Researcher: The target is a RelE/ParE family toxin from a type II toxin-antitoxin system of Methylocystis sp. MJC1, and the binder is an 80-residue minibinder.

The target sequence, possibly a single domain: MSDHKLRLFWSPESEADLLDIWGEGARRFSTEIADTHLRDIHAAANRLIEHPFLSRQRDELRPGVRSIVVYPTVLFCRVAVDAVEVVRVLDGRRDLPTVFSTES

The starting binder: MSRKERIDLYVKIMKDFFAEFYKRNGYGTVSFDLLLIIYPAGNDTKPVKKYIKSNESLDKEEKRMLRELVRKIEKVRRAA

Computed backbone of the complex, before any changes:
């Protein structure tokens, strides 16, 4: 058991994002493909517990935000002392600067 | 009901469930493991039912909310 293992938290916004991603995938392709994509997102998030800096800095979007790609989506997170917080999961083809600038 | 309409209704049911769950329990109380169990429930609700029965940390109201979720999902599935 490692004392440096981070905890993983999902923001309410990121969980709503996951529902939207699932719905779009299920409508366009199949529920099985949509389920598999969510599992891939979960696997990527769990790798960040062990290796948080596999993610890339995205300070141009918001200070302290990092990302990891789970094609066609991008998982956005913040890395704290004892946790990784997933803040958003978005389609990478969206206008990300606009999405991050229009909070609330 | 068309396939796309059923998926849209399923997503709405799920969003309403999680919105109510967060309102009652606060941020971060729904684990991604629960999400992974619930998403395939459109095909098979047994894993959600097993989760309700086996998870001793769920309180009475949480179990009620999950049972209602299962009932709504099964109703949508049968309407096909």
């Amino acid at each position: 058991m490692s004392d440096h293992k981070l905890r993983l938290f999902w923001s309410p916004e990121s969980e709503a994002d996951l529902l939207d991603i699932w719905g779009e995938g299920a409508r366009r392709f199949s529920t099985e493909i949509a389920d598999t994509h969510l599992r891939d997102i979960h696997a990527a998030a769990n790798r960040l517990i062990e290796h948080p800096f596999l993610s890339r800095q995205r300070d141009e979007l918001r200070p302290g935000v990092r990302s990891i790609v789970v094609y066609p989506t991008v998982l956005f997170c913040r890395v704290a002392v004892d946790a990784v917080e997933v803040v958003r999961v978005l389609d990478g083809r969206r206008d990300l600067p606009t999405v991050f600038s229009t909070e609330s | 009901m068309s396939r796309k309409e059923r998926i849209d209704l399923y997503v709405k049911i799920m969003k309403d469930f999680f919105a109510e769950f967060y309102k009652r329990n606060g941020y971060g109380t729904v684990s991604f493991d629960l999400l992974l169990i619930i998403y395939p429930a459109g095909n098979d609700t047994k894993p959600v039912k097993k989760y309700i029965k086996s998870n001793e940390s769920l309180d009475k109201e949480e179990k009620r909310m999950l049972r209602e979720l299962v009932r709504k999902i099964e109703k949508v599935r049968r309407a096909a």

Where does it sit?

Modeller: On a mostly helical face of the target, from W10 to H42, using its first two helices and the loop between them. All structures and binding effects here are computed, and none is measured.

Researcher: The first variant has R3→E and Y22→K, in binder helix 1. R3 hydrogen-bonds to the backbone of target A26 and R27, while Y22 packs on target P12 and E15 and hydrogen-bonds to E15. Does this help or harm?

Modeller: It harms predicted binding. E3 has no steady contact, and K22 makes only a salt bridge to target E15, which probably cannot repay the lost packing and hydrogen bonds.

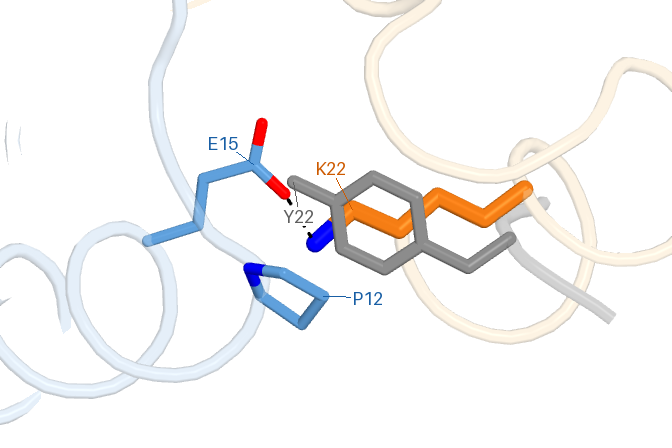
Y22→K beside target P12 and E15, with the old side chain gray, the new one orange and target residues blue. In every panel, a dashed line is a polar contact in that particular model; only those that persist from model to model count as bonds in the text.

Researcher: I7→V and V30→L? I7 lies against target W22, A26 and R27, and V30, in the loop, grazes target E15. Better or worse than the running best?

Modeller: Predicted binding is about the same, so the start stands. V7 trades target W22 for G23, and L30 remains peripheral.

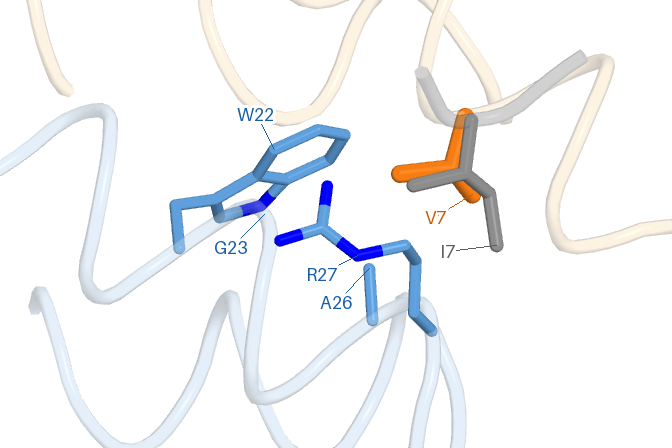
I7→V with target W22, G23, A26 and R27.

Researcher: R3→Y with L36→I: keep or toss? R3 has those backbone bonds, and L36, in helix 2, touches target L38, R39 and H42.

Modeller: Keep; predicted binding improves, making this the running best. Y3 packs on target A26 and T31 and hydrogen-bonds to their backbone, while I36 retains only H42. A ring that both packs and bonds may explain the gain, though the substitutions are not separated.

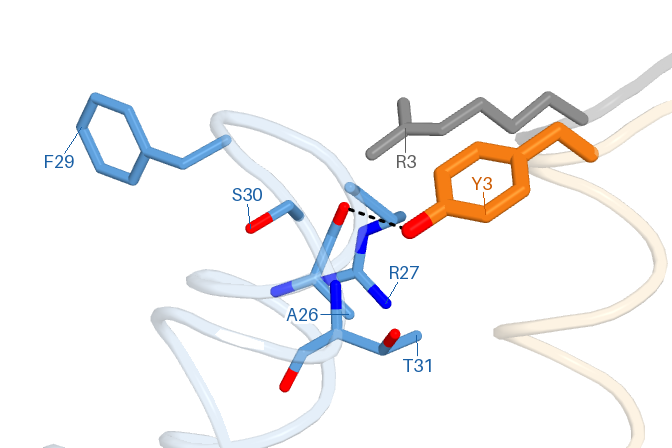
R3→Y with target A26, R27, F29, S30 and T31.

Researcher: Do I7→V, Y39→F and G42→A help? I7 now touches target W22, G23, A26 and R27. In helix 2, Y39 meets target L19, W22 and L38, and G42 has no steady partner.

Modeller: They help in the prediction, and all carry forward. V7 releases target W22, A42 reaches it, and F39 keeps tyrosine's partners. Binder D33 and N43 gain hydrogen bonds to target H42 and T31, though binder K15 loses its salt bridge to target D20. A snugger nonpolar fit around W22 is plausible, but the credit is shared.

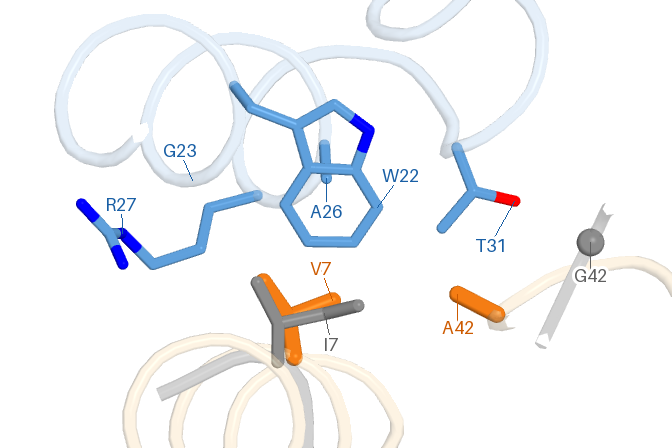
I7→V and G42→A with target W22, G23, A26, R27 and T31.

Researcher: Would you order V7→H with D8→Q? V7 rests on target G23, A26 and R27, and neighbouring D8 forms a salt bridge with R27.

Modeller: No, predicted binding is far worse. H7 touches only R27, Q8 has no steady contact, and binder Y3 slips off target T31. Both a close fit and a charge pair seem lost.

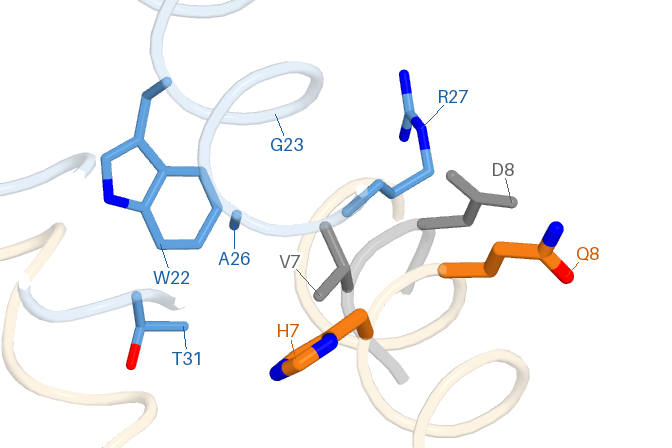
V7→H and D8→Q with target W22, G23, A26, R27 and T31.

Researcher: Keep or toss D8→F, Y10→V and F32→M? D8 pairs with target R27, Y10 in helix 1 leans on target W22, and F32 in helix 2 covers target W10, L18, I41 and H42.

Modeller: Toss; modelled binding worsens. F8 finds no steady partner, V10 still meets W22, and M32 keeps just W10 and H42. The missing salt bridge and thinner packing could both contribute.

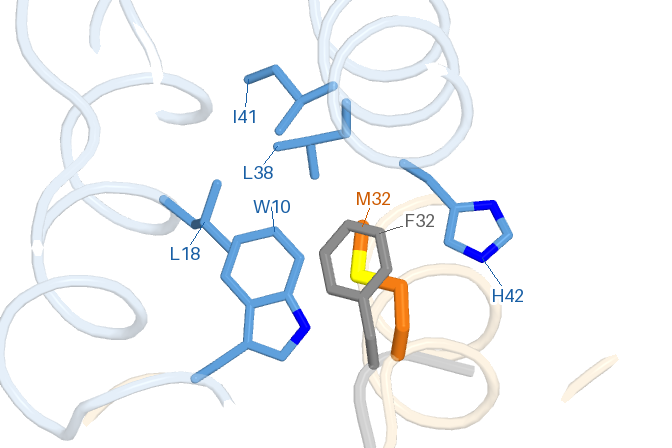
F32→M with target W10, L18, L38, I41 and H42.

Researcher: What do Y27→E, D33→E and A42→I do? Loop residue Y27 packs on target P12, D33 hydrogen-bonds to target H42, and A42 touches target W22.

Modeller: They harm predicted binding. E27 merely brushes target F9, E33 loses the hydrogen bond, and I42 stays on W22. Giving up the ring on proline may matter, but no single cause is isolated.

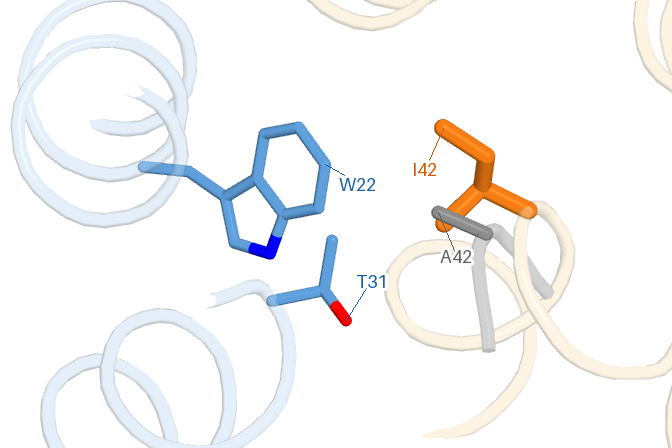
A42→I with target W22 and T31.

Researcher: Is F18→Q better or worse? F18, in helix 1, currently has no steady target contact.

Modeller: Neither, by the prediction, so F18 stays. Q18 packs on target E15 and L19 and binder K15 regains target D20, but binder Y22 loses its hold on E15. These changes may cancel.

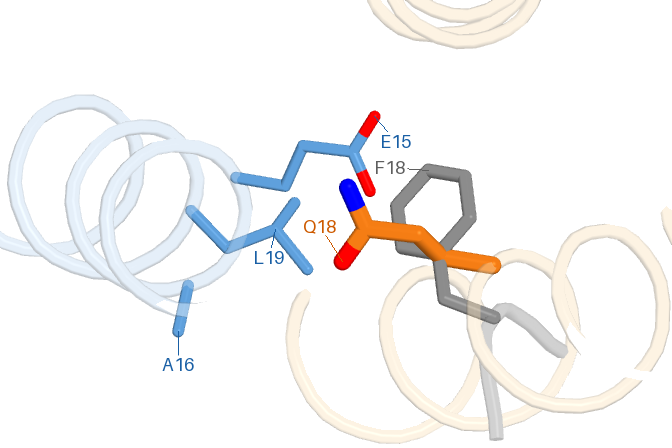
F18→Q with target E15, A16 and L19.

Researcher: V7→S alone, at the spot against target G23, A26 and R27: keep or toss?

Modeller: Toss; predicted binding falls sharply. S7 retains only R27, and binder Y3 again leaves target T31. Glycine and alanine leave a shallow surface that valine or isoleucine can apparently fill, whereas small polar serine and histidine's polar ring seem to fit poorly.

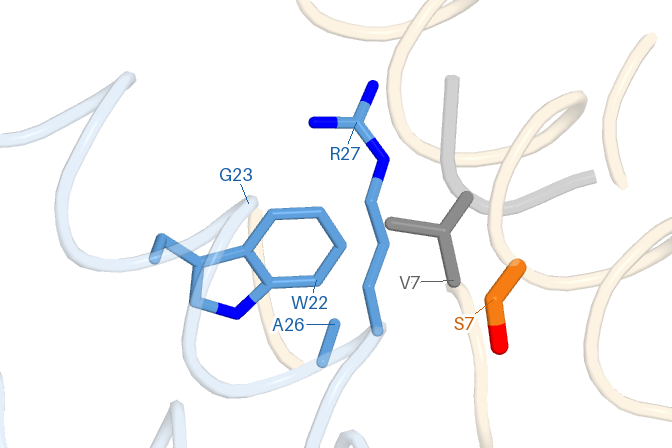
V7→S with target W22, G23, A26 and R27.

Researcher: Do V11→E and L35→F help or harm? V11, in helix 1, packs on target L19 and W22; L35, in helix 2, just reaches target E15 and L18.

Modeller: Neither in the model, so they are dropped. E11 swaps its packing for a salt bridge to target R27 but sits near the like-charged D20. F35 packs more fully on E15 and L18, perhaps offsetting the losses.

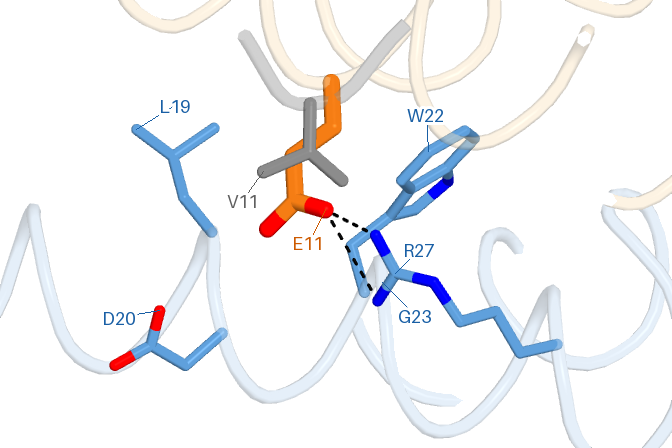
V11→E with target L19, D20, W22, G23 and R27.

Researcher: Is P40→E worth ordering? P40, in helix 2, lies against target D35.

Modeller: Yes, predicted binding improves, and this becomes the running best. E40 still touches D35 and adds a salt bridge to target R39, although binder D33 loses its bond to target H42. The charge pair probably helps, and removing a helical proline may too.

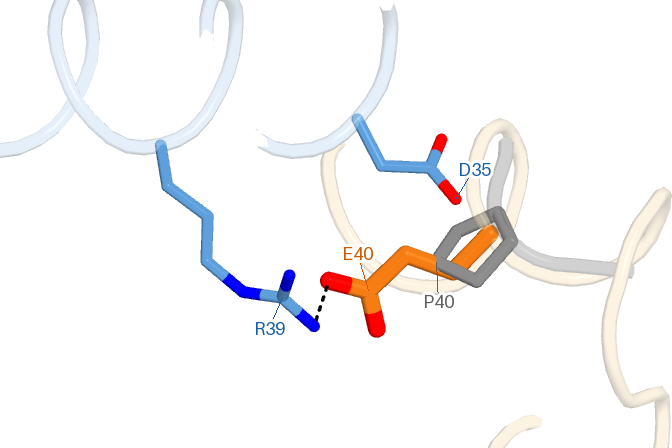
P40→E with target D35 and R39.

Researcher: Keep or toss Y10→F, Y22→W and E40→K? Y10 touches target W22, Y22 packs on and hydrogen-bonds to target E15, and E40 meets target D35 and R39.

Modeller: Toss; computed binding worsens. F10 stays on target W22, binder W22 shifts to target P12, and K40 scarcely reaches D35. Losing both the hydrogen bond and the salt bridge is the likely cost.

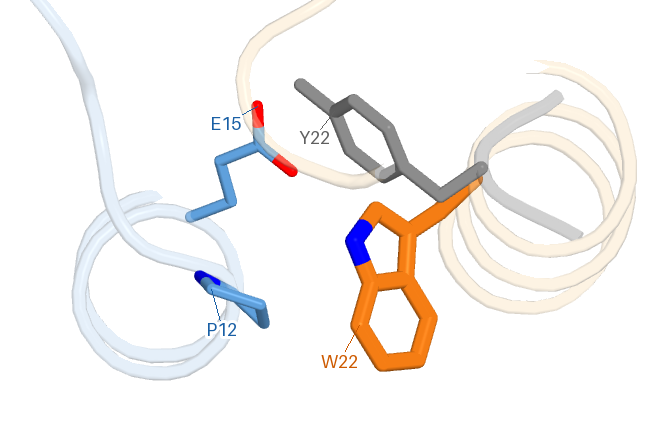
Binder Y22→W with target P12 and E15.

Researcher: Do K4→M, D8→W and E40→Y help? K4, in helix 1, grazes target R27, while D8 and E40 pair with target R27 and R39.

Modeller: They harm predicted binding. M4 and W8 pack on R27, and Y40 only skims target D35. Extra packing apparently fails to replace the acids at those arginines.

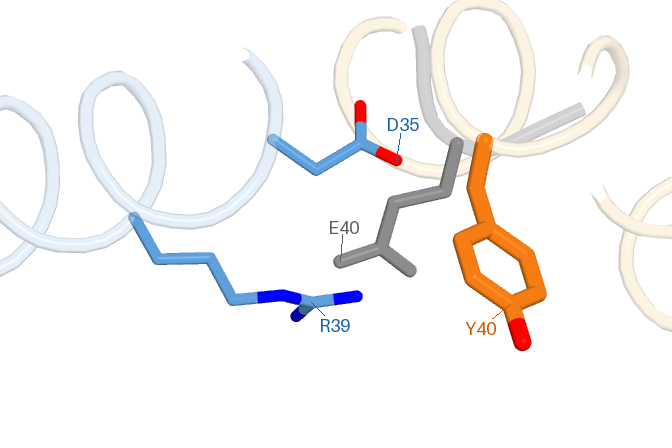
E40→Y with target D35 and R39.

Researcher: F18→R, where phenylalanine has no steady partner: better or worse?

Modeller: About the same in the prediction, so the running best holds. R18 forms a salt bridge with target E15 and a hydrogen bond to the backbone of target P12, while binder V11 leaves target L19. As with glutamine, new contacts here bring no evident net gain.

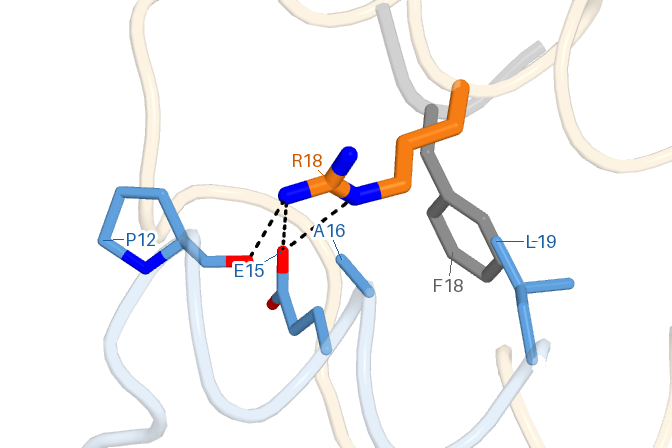
F18→R with target P12, E15, A16 and L19.

Researcher: Keep or toss F32→I? F32 now packs on target W10 and H42.

Modeller: Keep; predicted binding improves, giving a new running best. I32 has the same partners, binder L35 settles on target E15, and binder I36 leaves target L38. The contacts do not clearly explain the gain.

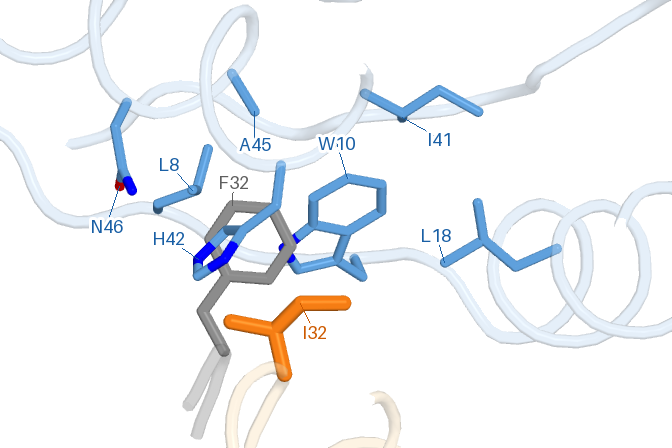
F32→I with target L8, W10, L18, I41, H42, A45 and N46.

Researcher: Does M14→F help or harm? M14, in helix 1, packs on target L19 and W22.

Modeller: Neither, as modelled, so methionine stays. F14 touches the same pair, suggesting that either hydrophobic side chain serves.

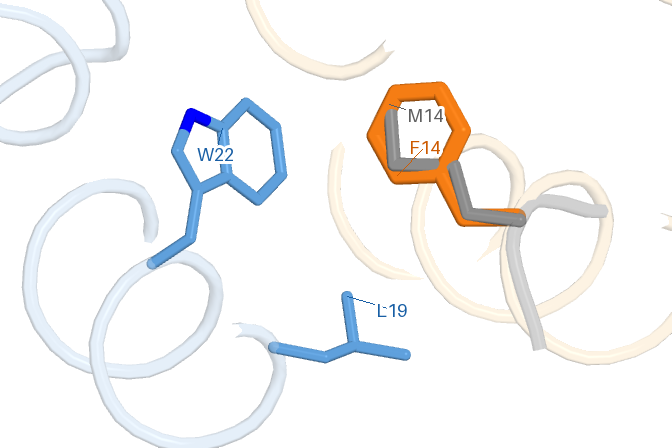
M14→F with target L19 and W22.

Researcher: Which design is best overall?

Modeller: The one carrying R3→Y, I7→V, F32→I, L36→I, Y39→F, P40→E and G42→A. It is predicted to bind far better than the start, with a confidently modelled interface.

Its sequence: MSYKERVDLYVKIMKDFFAEFYKRNGYGTVSIDLLIIIFEAANDTKPVKKYIKSNESLDKEEKRMLRELVRKIEKVRRAA

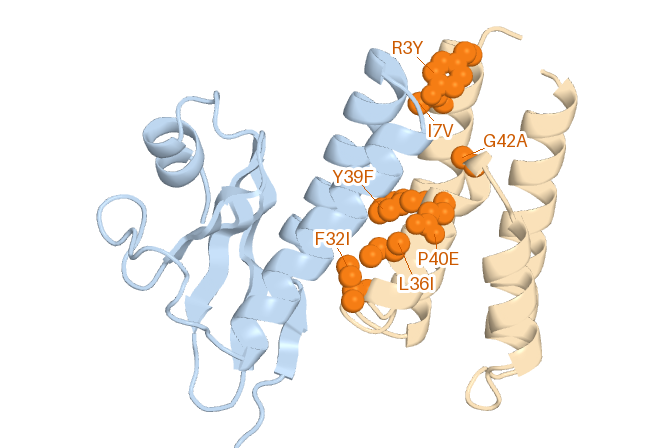
The final complex, with the target pale blue, the binder pale orange and side chains that differ from the start as orange spheres.

Researcher: What does this target want from a binder?

Modeller: The predictions favor hydrophobic cover over target L19 and W22, supplied by binder Y10, V11, M14, F39 and A42. Binder position 7 suits a branched nonpolar side chain against target A26 and R27, and isoleucine beats phenylalanine at 32, against target W10 and H42.

Around that core, they favor acids at binder 8 and 40, facing target R27 and R39, and tyrosines at 3, 22 and 27, meeting target A26 and T31, E15, and P12 respectively. Apart from the gain with E40, those preferences rest on combined substitutions and are less certain.

Avoid serine or histidine at binder 7, and be wary of trading either salt bridge for bulk. Extra contacts alone, as at binder 18, need not improve predicted binding.